How can a binder cover a greasy patch while also satisfying the charges beside it? This site, on a nonstructural protein from Microviridae sp., mixes hydrophobic side chains with arginine, aspartate and histidine, and the binder is a nanobody. All structures and binding effects here are predictions, not measurements.

Target sequence: MKLTIFSIYDEKAQAFITPFALPQAGMAMRTFADCCNNPEHAFGKHPHDYTLFQIGEFDDETAAITPTKKPLGNGVEFVALELADKQEQLEMTAALDEQEEKTDDVTGTAFPANA

Starting nanobody: QVQLVESGGGSVQAGGSLRLSCVASGDTFGIFILGWFRQAPGKEREGVAALIPAFDATYYADSVKGRFTVSLDNAKNTVYLQMNSLKPEDTALYYCAAGREASSDRLDPKLYAYWGQGTQVTVSA

Modelled complex:
Amino acid sequence: MKLTIFSIYDEKAQAFITPFALPQAGMAMRTFADCCNNPEHAFGKHPHDYTLFQIGEFDDETAAITPTKKPLGNGVEFVALELADKQEQLEMTAALDEQEEKTDDVTGTAFPANA
Amino acid sequence: QVQLVESGGGSVQAGGSLRLSCVASGDTFGIFILGWFRQAPGKEREGVAALIPAFDATYYADSVKGRFTVSLDNAKNTVYLQMNSLKPEDTALYYCAAGREASSDRLDPKLYAYWGQGTQVTVSA
């Protein structure tokens, strides 16, 4: 099976954390986003300090490693979408409580991170 | 293959504390999630706590939040469950579990492929 190797660059430490491997990048990205949106998590406290990277592939049958270095996103990118939505919701709630019914008729998406 | 061995169970009075340990051995590379589950007599197995080590992310059942803490000692390949302010309702057989997959429900037993034999925790009133 081929696993994708990831790490997270910590700007404050000026280092990558110990790498980890997962079968899919989506697993890493969703978990990273969850941590960045959690105010009790280190990533959630300072999301701009953390960048998720794909750093290689690992074949568990042959032990082959194919190096790469591909940034998947800084923590701000995952919270910036939520923060932008949150500020827009606060402004919309303040302004659109008077007109909320019209806006609700138009929108159908419930995902908090949906752009 | 991954082997999980729990220890640290026992009897304690309500309000007391216990620390469960789970030693992992075997092919632990690629383990994504570690969990603690419990099963009381006549009830279904329920998730208690989970840890995603790569992200240092923790998840707790509402019934134990603020009282239980999951942690990992990488050097010893040991996951811990610190259980404080124990209640009689916490009485159960506690299982350590490990999985290689992600899910939105981190406390779903189906996420976990590897299981320990369990350690009994009994909390008396």

Numbering runs sequentially along each chain, not by an antibody scheme. Residues are the nanobody's unless marked as the target's. The starting design is the first lead.

Problem: What does Ile52Leu do in CDR2?

Solution: Computed binding is essentially unchanged, so the lead stays. Ile52 rests against target Thr31, whereas leucine only grazes it. A few contacts elsewhere also disappear, at no evident cost.

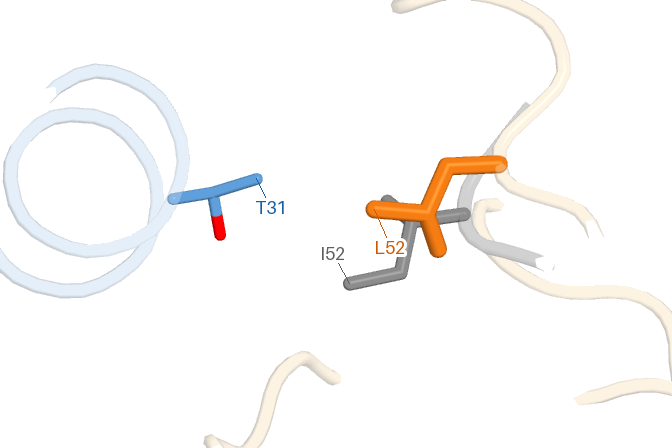
Ile52Leu beside target Thr31, with the old side chain gray, the new one orange and target residues blue. Dashes in these pictures mark polar contacts in a single prediction; the text goes by what most predictions agree on, which may be fewer bonds.

Problem: How does Phe32Val/Ala54Val/Tyr59Asp fare?

Solution: Computed binding drops sharply, and the variant cannot be reliably placed. In the lead, Phe32 contacts target Leu22 and Thr31, Ala54 meets target Phe20, and Tyr59 hydrogen-bonds to target Asp34. Losing a ring or bringing an acid near that aspartate could each hurt.

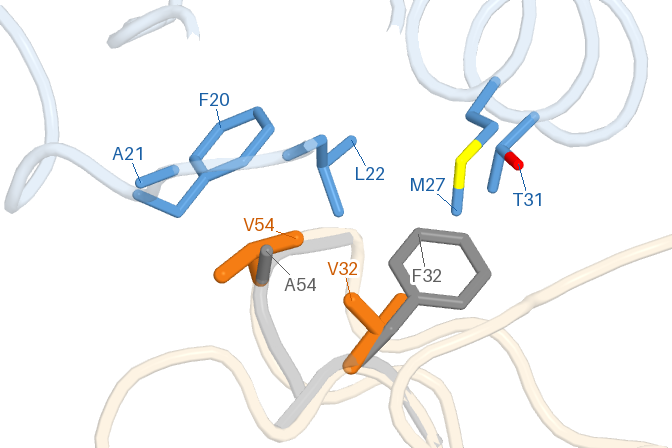
Phe32Val and Ala54Val laid onto the earlier pose, near target Phe20, Leu22 and Thr31.

Problem: What follows from Phe55Met in CDR2?

Solution: It is predicted to strengthen binding and becomes the current lead. Like phenylalanine, methionine touches target Ile8, Phe20, Ala28, Thr31 and Phe32 and makes a backbone hydrogen bond with target His41. As the pose shifts, it trades target Cys35 for Phe43. A flexible chain may fit this hydrophobic pocket better than a rigid ring.

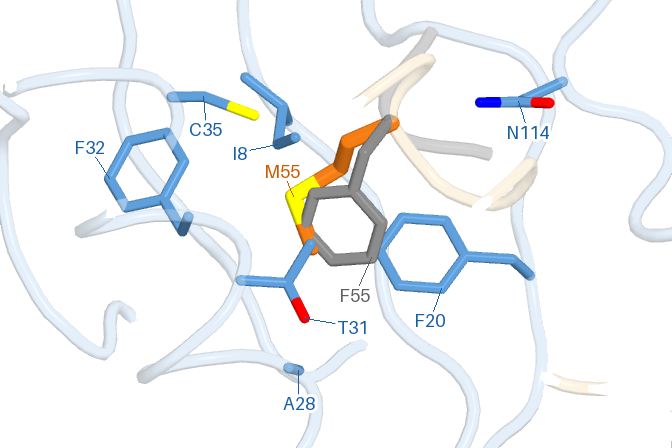
Phe55Met among target Ile8, Phe20, Ala28, Thr31, Phe32 and Cys35.

Problem: What happens with Asp56Gly/Ser104Gly/Arg106Pro?

Solution: Computed binding goes down, and the pose moves. Gly104 gains a backbone hydrogen bond with target Arg30, but position 56 loses one with target His41. Proline gives up Arg106's hydrogen bond to target Thr31 and salt bridge to target Asp34, plausibly the larger cost.

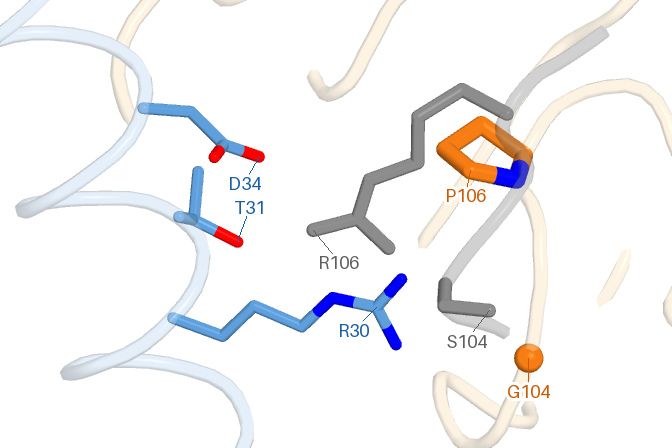
Arg106Pro and Ser104Gly near target Arg30, Thr31 and Asp34.

Problem: How does Leu34Val/Ala57Ser/Ser104Arg compare with the current lead?

Solution: It is predicted to weaken binding greatly. Position 34 makes no lasting target contact either way, Ser57 adds a faint one with target Asp34, and position 104 goes from brushing target Arg30 to brushing target Asp97. The pose shifts, but these light contacts do not explain the loss.

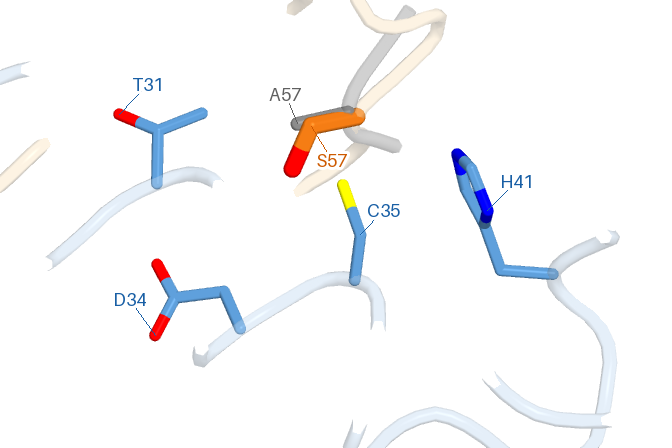
Ala57Ser near target Thr31, Asp34, Cys35 and His41.

Problem: What is the effect of Phe29Leu/Ser104Leu/Arg106Lys?

Solution: Computed binding falls, with a shifted pose. Neither residue at 29 holds a steady contact here, and Leu104 now leans on target Arg30. Lys106 keeps the salt bridge to target Asp34 but loses the bond to target Thr31 and nears the positive target Arg30. Lysine may replace arginine imperfectly.

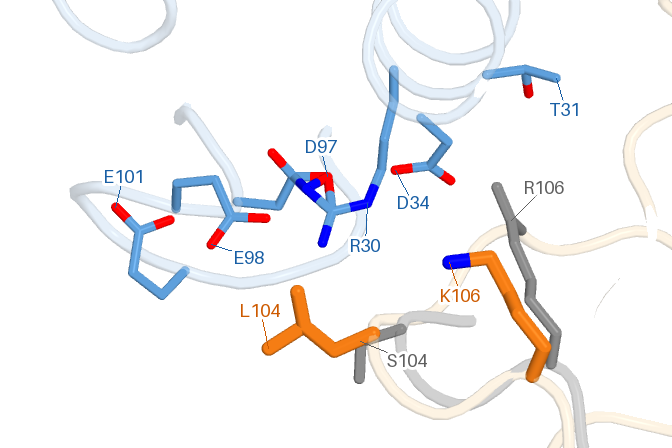
Arg106Lys and Ser104Leu near target Arg30, Thr31 and Asp34.

Problem: Where does Asp56Glu/Ser104Glu/Leu111Ala lead?

Solution: Computed binding goes up, and all three mutations enter the current lead. Glu104 and its CDR3 neighbour Ser103 each gain a backbone hydrogen bond with target Arg30, while position 56 loses its bond to target His41. Position 111 has no stable target contact before or after. The new bonds may explain the gain, though no mutation is isolated.

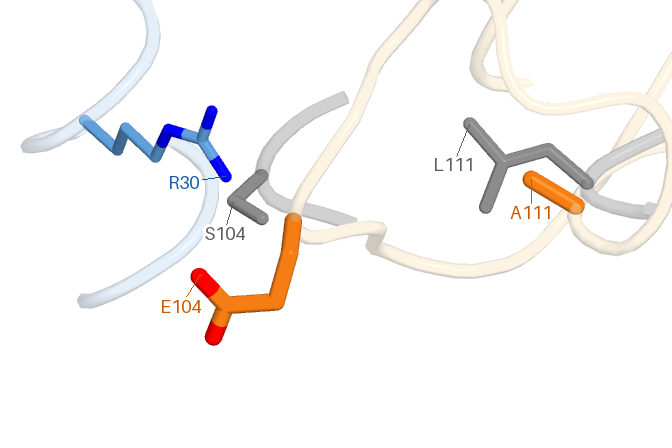
Ser104Glu and Leu111Ala, with target Arg30.

Problem: What does Met55Leu/Ala102Lys/Glu104Asp do?

Solution: Computed binding goes down steeply. In a shifted pose, Leu55 swaps target Ala28 for Cys35, Lys102 still meets target Met27, and Asp104 keeps the backbone bond with target Arg30. Such similar contacts leave the size of the drop unexplained.

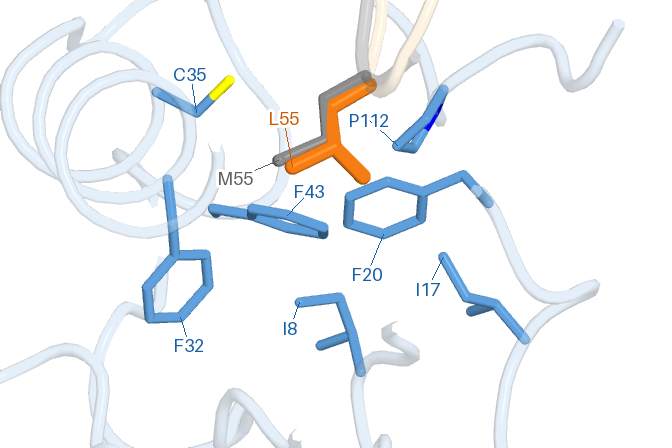
Met55Leu near target Ile8, Phe20, Cys35 and Phe43, with the old binder laid onto the new pose.

Problem: How does Ile52Pro/Glu101Asp/Arg106Gly turn out?

Solution: It is predicted to weaken binding severely, and no dependable pose emerges. In the lead, Ile52 contacts target Thr31, Glu101 skims target Met27, and Arg106 lies along target Arg30 while pairing with target Asp34. Glycine cannot form that salt bridge, and proline may distort CDR2.

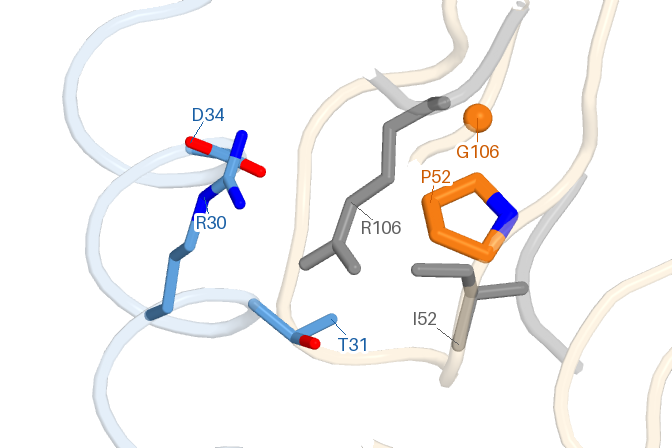
Arg106Gly and Ile52Pro laid onto the earlier pose, near target Arg30, Thr31 and Asp34.

Problem: What comes of Ala54Leu/Glu56Leu/Arg106Glu?

Solution: Computed binding plunges. Leu54 adds target Leu22 to its contact with target Phe20, and position 56 still only brushes target His41. Glu106 replaces the salt bridge with a negative charge near target Asp34, a repulsion that likely contributes.

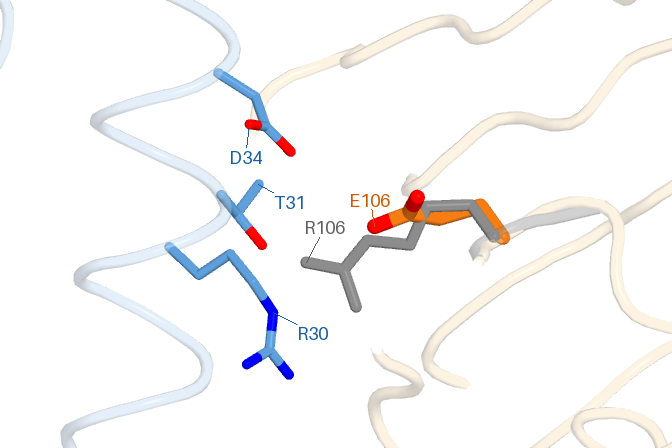
Arg106Glu near target Arg30, Thr31 and Asp34.

Problem: What about Ala54Ile/Glu56Ser/Ala57His, all in CDR2?

Solution: The variant is predicted to weaken binding substantially. Ile54 keeps target Phe20, and Ser56 stays marginal at target His41. Where Ala57 made only light contacts, histidine presses against target Asp34, Cys35 and Asn38, and Met55 trades target Ala28 for Cys35. Added bulk may unseat the loop.

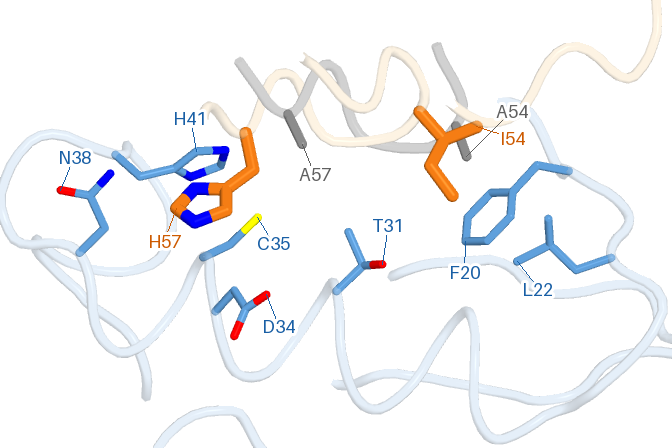
Ala57His and Ala54Ile near target Phe20, Asp34, Cys35 and Asn38.

Problem: What does Met55Leu do alone?

Solution: Computed binding goes down. Leucine retains most pocket contacts and the backbone bond with target His41, but again exchanges target Ala28 for Cys35 as the pose shifts. Both side chains are hydrophobic, so the difference probably lies in shape, with unbranched methionine fitting better.

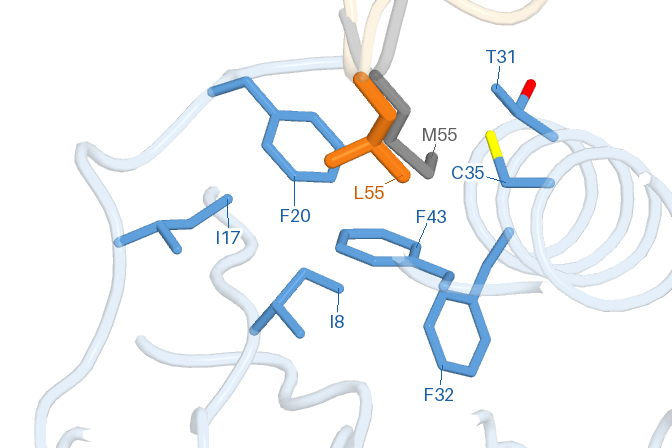
Met55Leu near target Ile8, Phe20, Cys35 and Phe43, with the old binder laid onto the new pose.

Problem: How does Phe32Asn/Glu104Asp/Arg106Met perform?

Solution: Computed binding falls a long way. Asp104 replaces a backbone bond with a salt bridge to target Arg30, but Met106 forfeits the one to target Asp34. Asn32 still meets target Leu22 and Met27, greasy partners that probably suit an amide less than a phenyl ring.

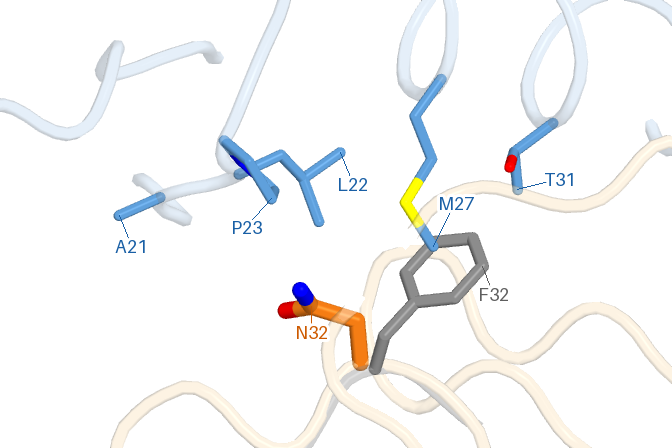
Phe32Asn near target Leu22, Pro23 and Met27.

Problem: What does Phe32His do in CDR1?

Solution: This single mutation is predicted to weaken binding greatly. Histidine keeps target Leu22 and Met27 and even adds target Pro23. The likely cost is burying polar nitrogens against nonpolar side chains, which an extra contact does not repay.

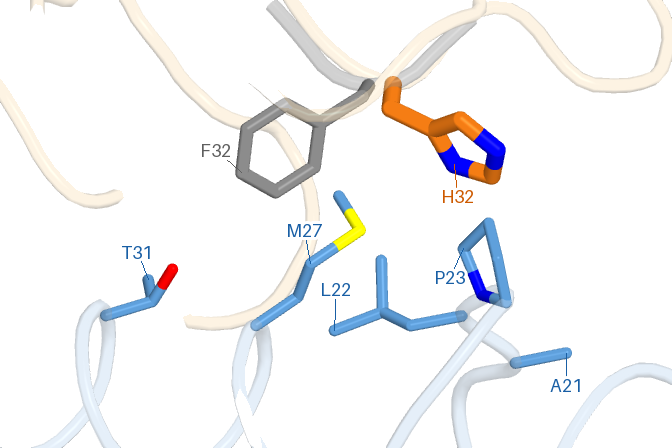
Phe32His near target Leu22, Pro23 and Met27.

Problem: What results from Phe32Tyr/Ala57Val/Arg106Tyr?

Solution: Computed binding drops heavily, leaving the pose uncertain. The variant adds a hydroxyl to the ring facing target Leu22 and Met27, enlarges a residue near target Cys35, and removes the charge paired with target Asp34. Any of these could contribute.

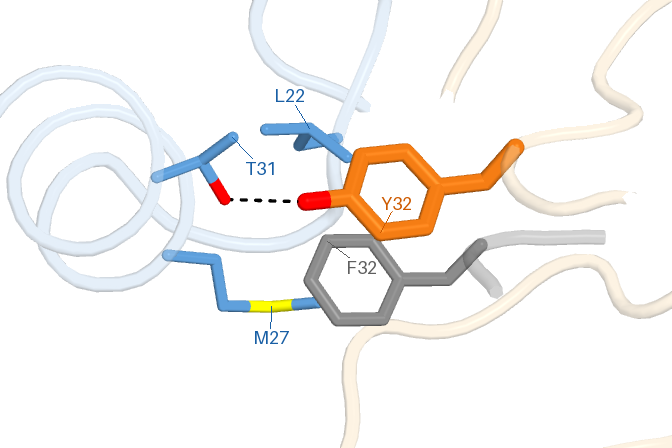
Phe32Tyr near target Leu22, Met27 and Thr31.

Problem: How does Phe32Met/Met55Phe/Tyr59Met fare?

Solution: It is predicted to weaken binding sharply, with no trustworthy placement. Both hydrophobic anchors, 32 and 55, change at once, and methionine lacks the hydroxyl that Tyr59 offers target Asp34. Their separate costs cannot be told apart.

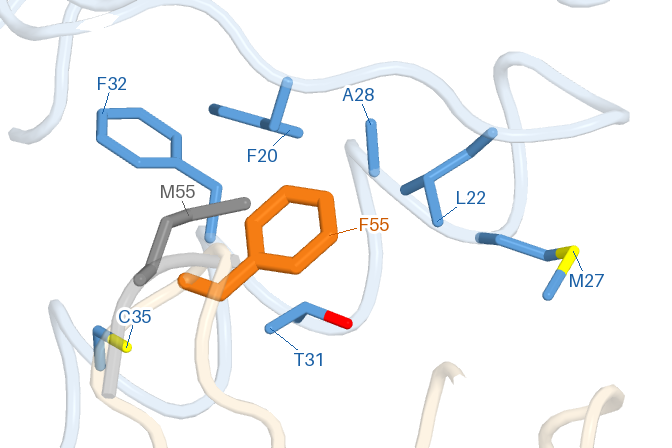
Met55Phe laid onto the earlier pose, near target Phe20, Ala28, Phe32 and Cys35.

Problem: What happens with Met55Phe/Ala57Ser/Arg106Pro?

Solution: Computed binding goes far down. Phe55 touches target Cys35 instead of Ala28, and Ser57 remains peripheral. Pro106 loses the salt bridge to target Asp34, and Ser103 loses its bond with target Arg30, suggesting that CDR3 has loosened.

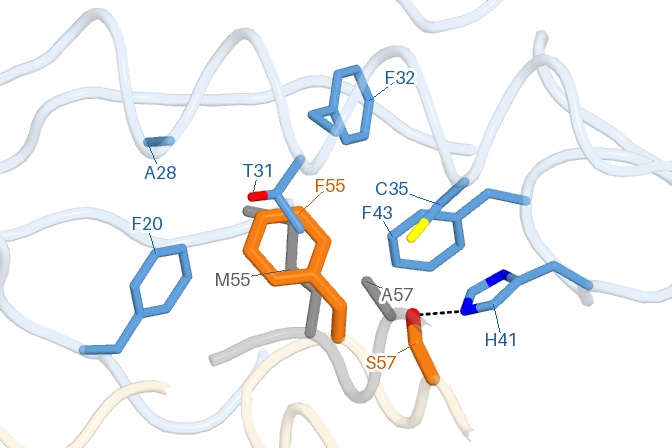
Met55Phe and Ala57Ser near target Phe20, Thr31, Cys35, His41 and Phe43.

The best design overall carries Phe55Met/Asp56Glu/Ser104Glu/Leu111Ala. Its interface is confidently modelled, and its computed binding is far stronger than the starting design's.

Final nanobody: QVQLVESGGGSVQAGGSLRLSCVASGDTFGIFILGWFRQAPGKEREGVAALIPAMEATYYADSVKGRFTVSLDNAKNTVYLQMNSLKPEDTALYYCAAGREASEDRLDPKAYAYWGQGTQVTVSA

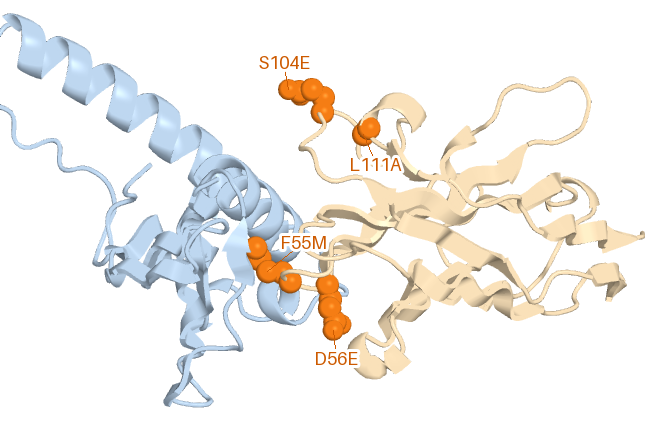
The final complex, with the target pale blue, the nanobody pale orange and side chains that differ from the start as orange spheres.

For this target, the predictions favor two hydrophobic anchors. Methionine at 55 suits the pocket of target Ile8, Phe20, Ala28, Thr31, Phe32 and Phe43 better than leucine or phenylalanine. Phenylalanine at 32 covers target Leu22 and Met27. Phe29, Ile52, Ala54 and Ala102 supply smaller nonpolar contacts, and leucine is tolerated at 52.

At the polar edge, the predictions favor Arg106 and Tyr59 engaging target Asp34, with Ser103 and Glu104 making backbone hydrogen bonds with target Arg30. The clearest thing to avoid is a polar ring at 32. Replacing Arg106 or enlarging Ala54 or Ala57 also looks unfavorable, although those mutations were only tried alongside others.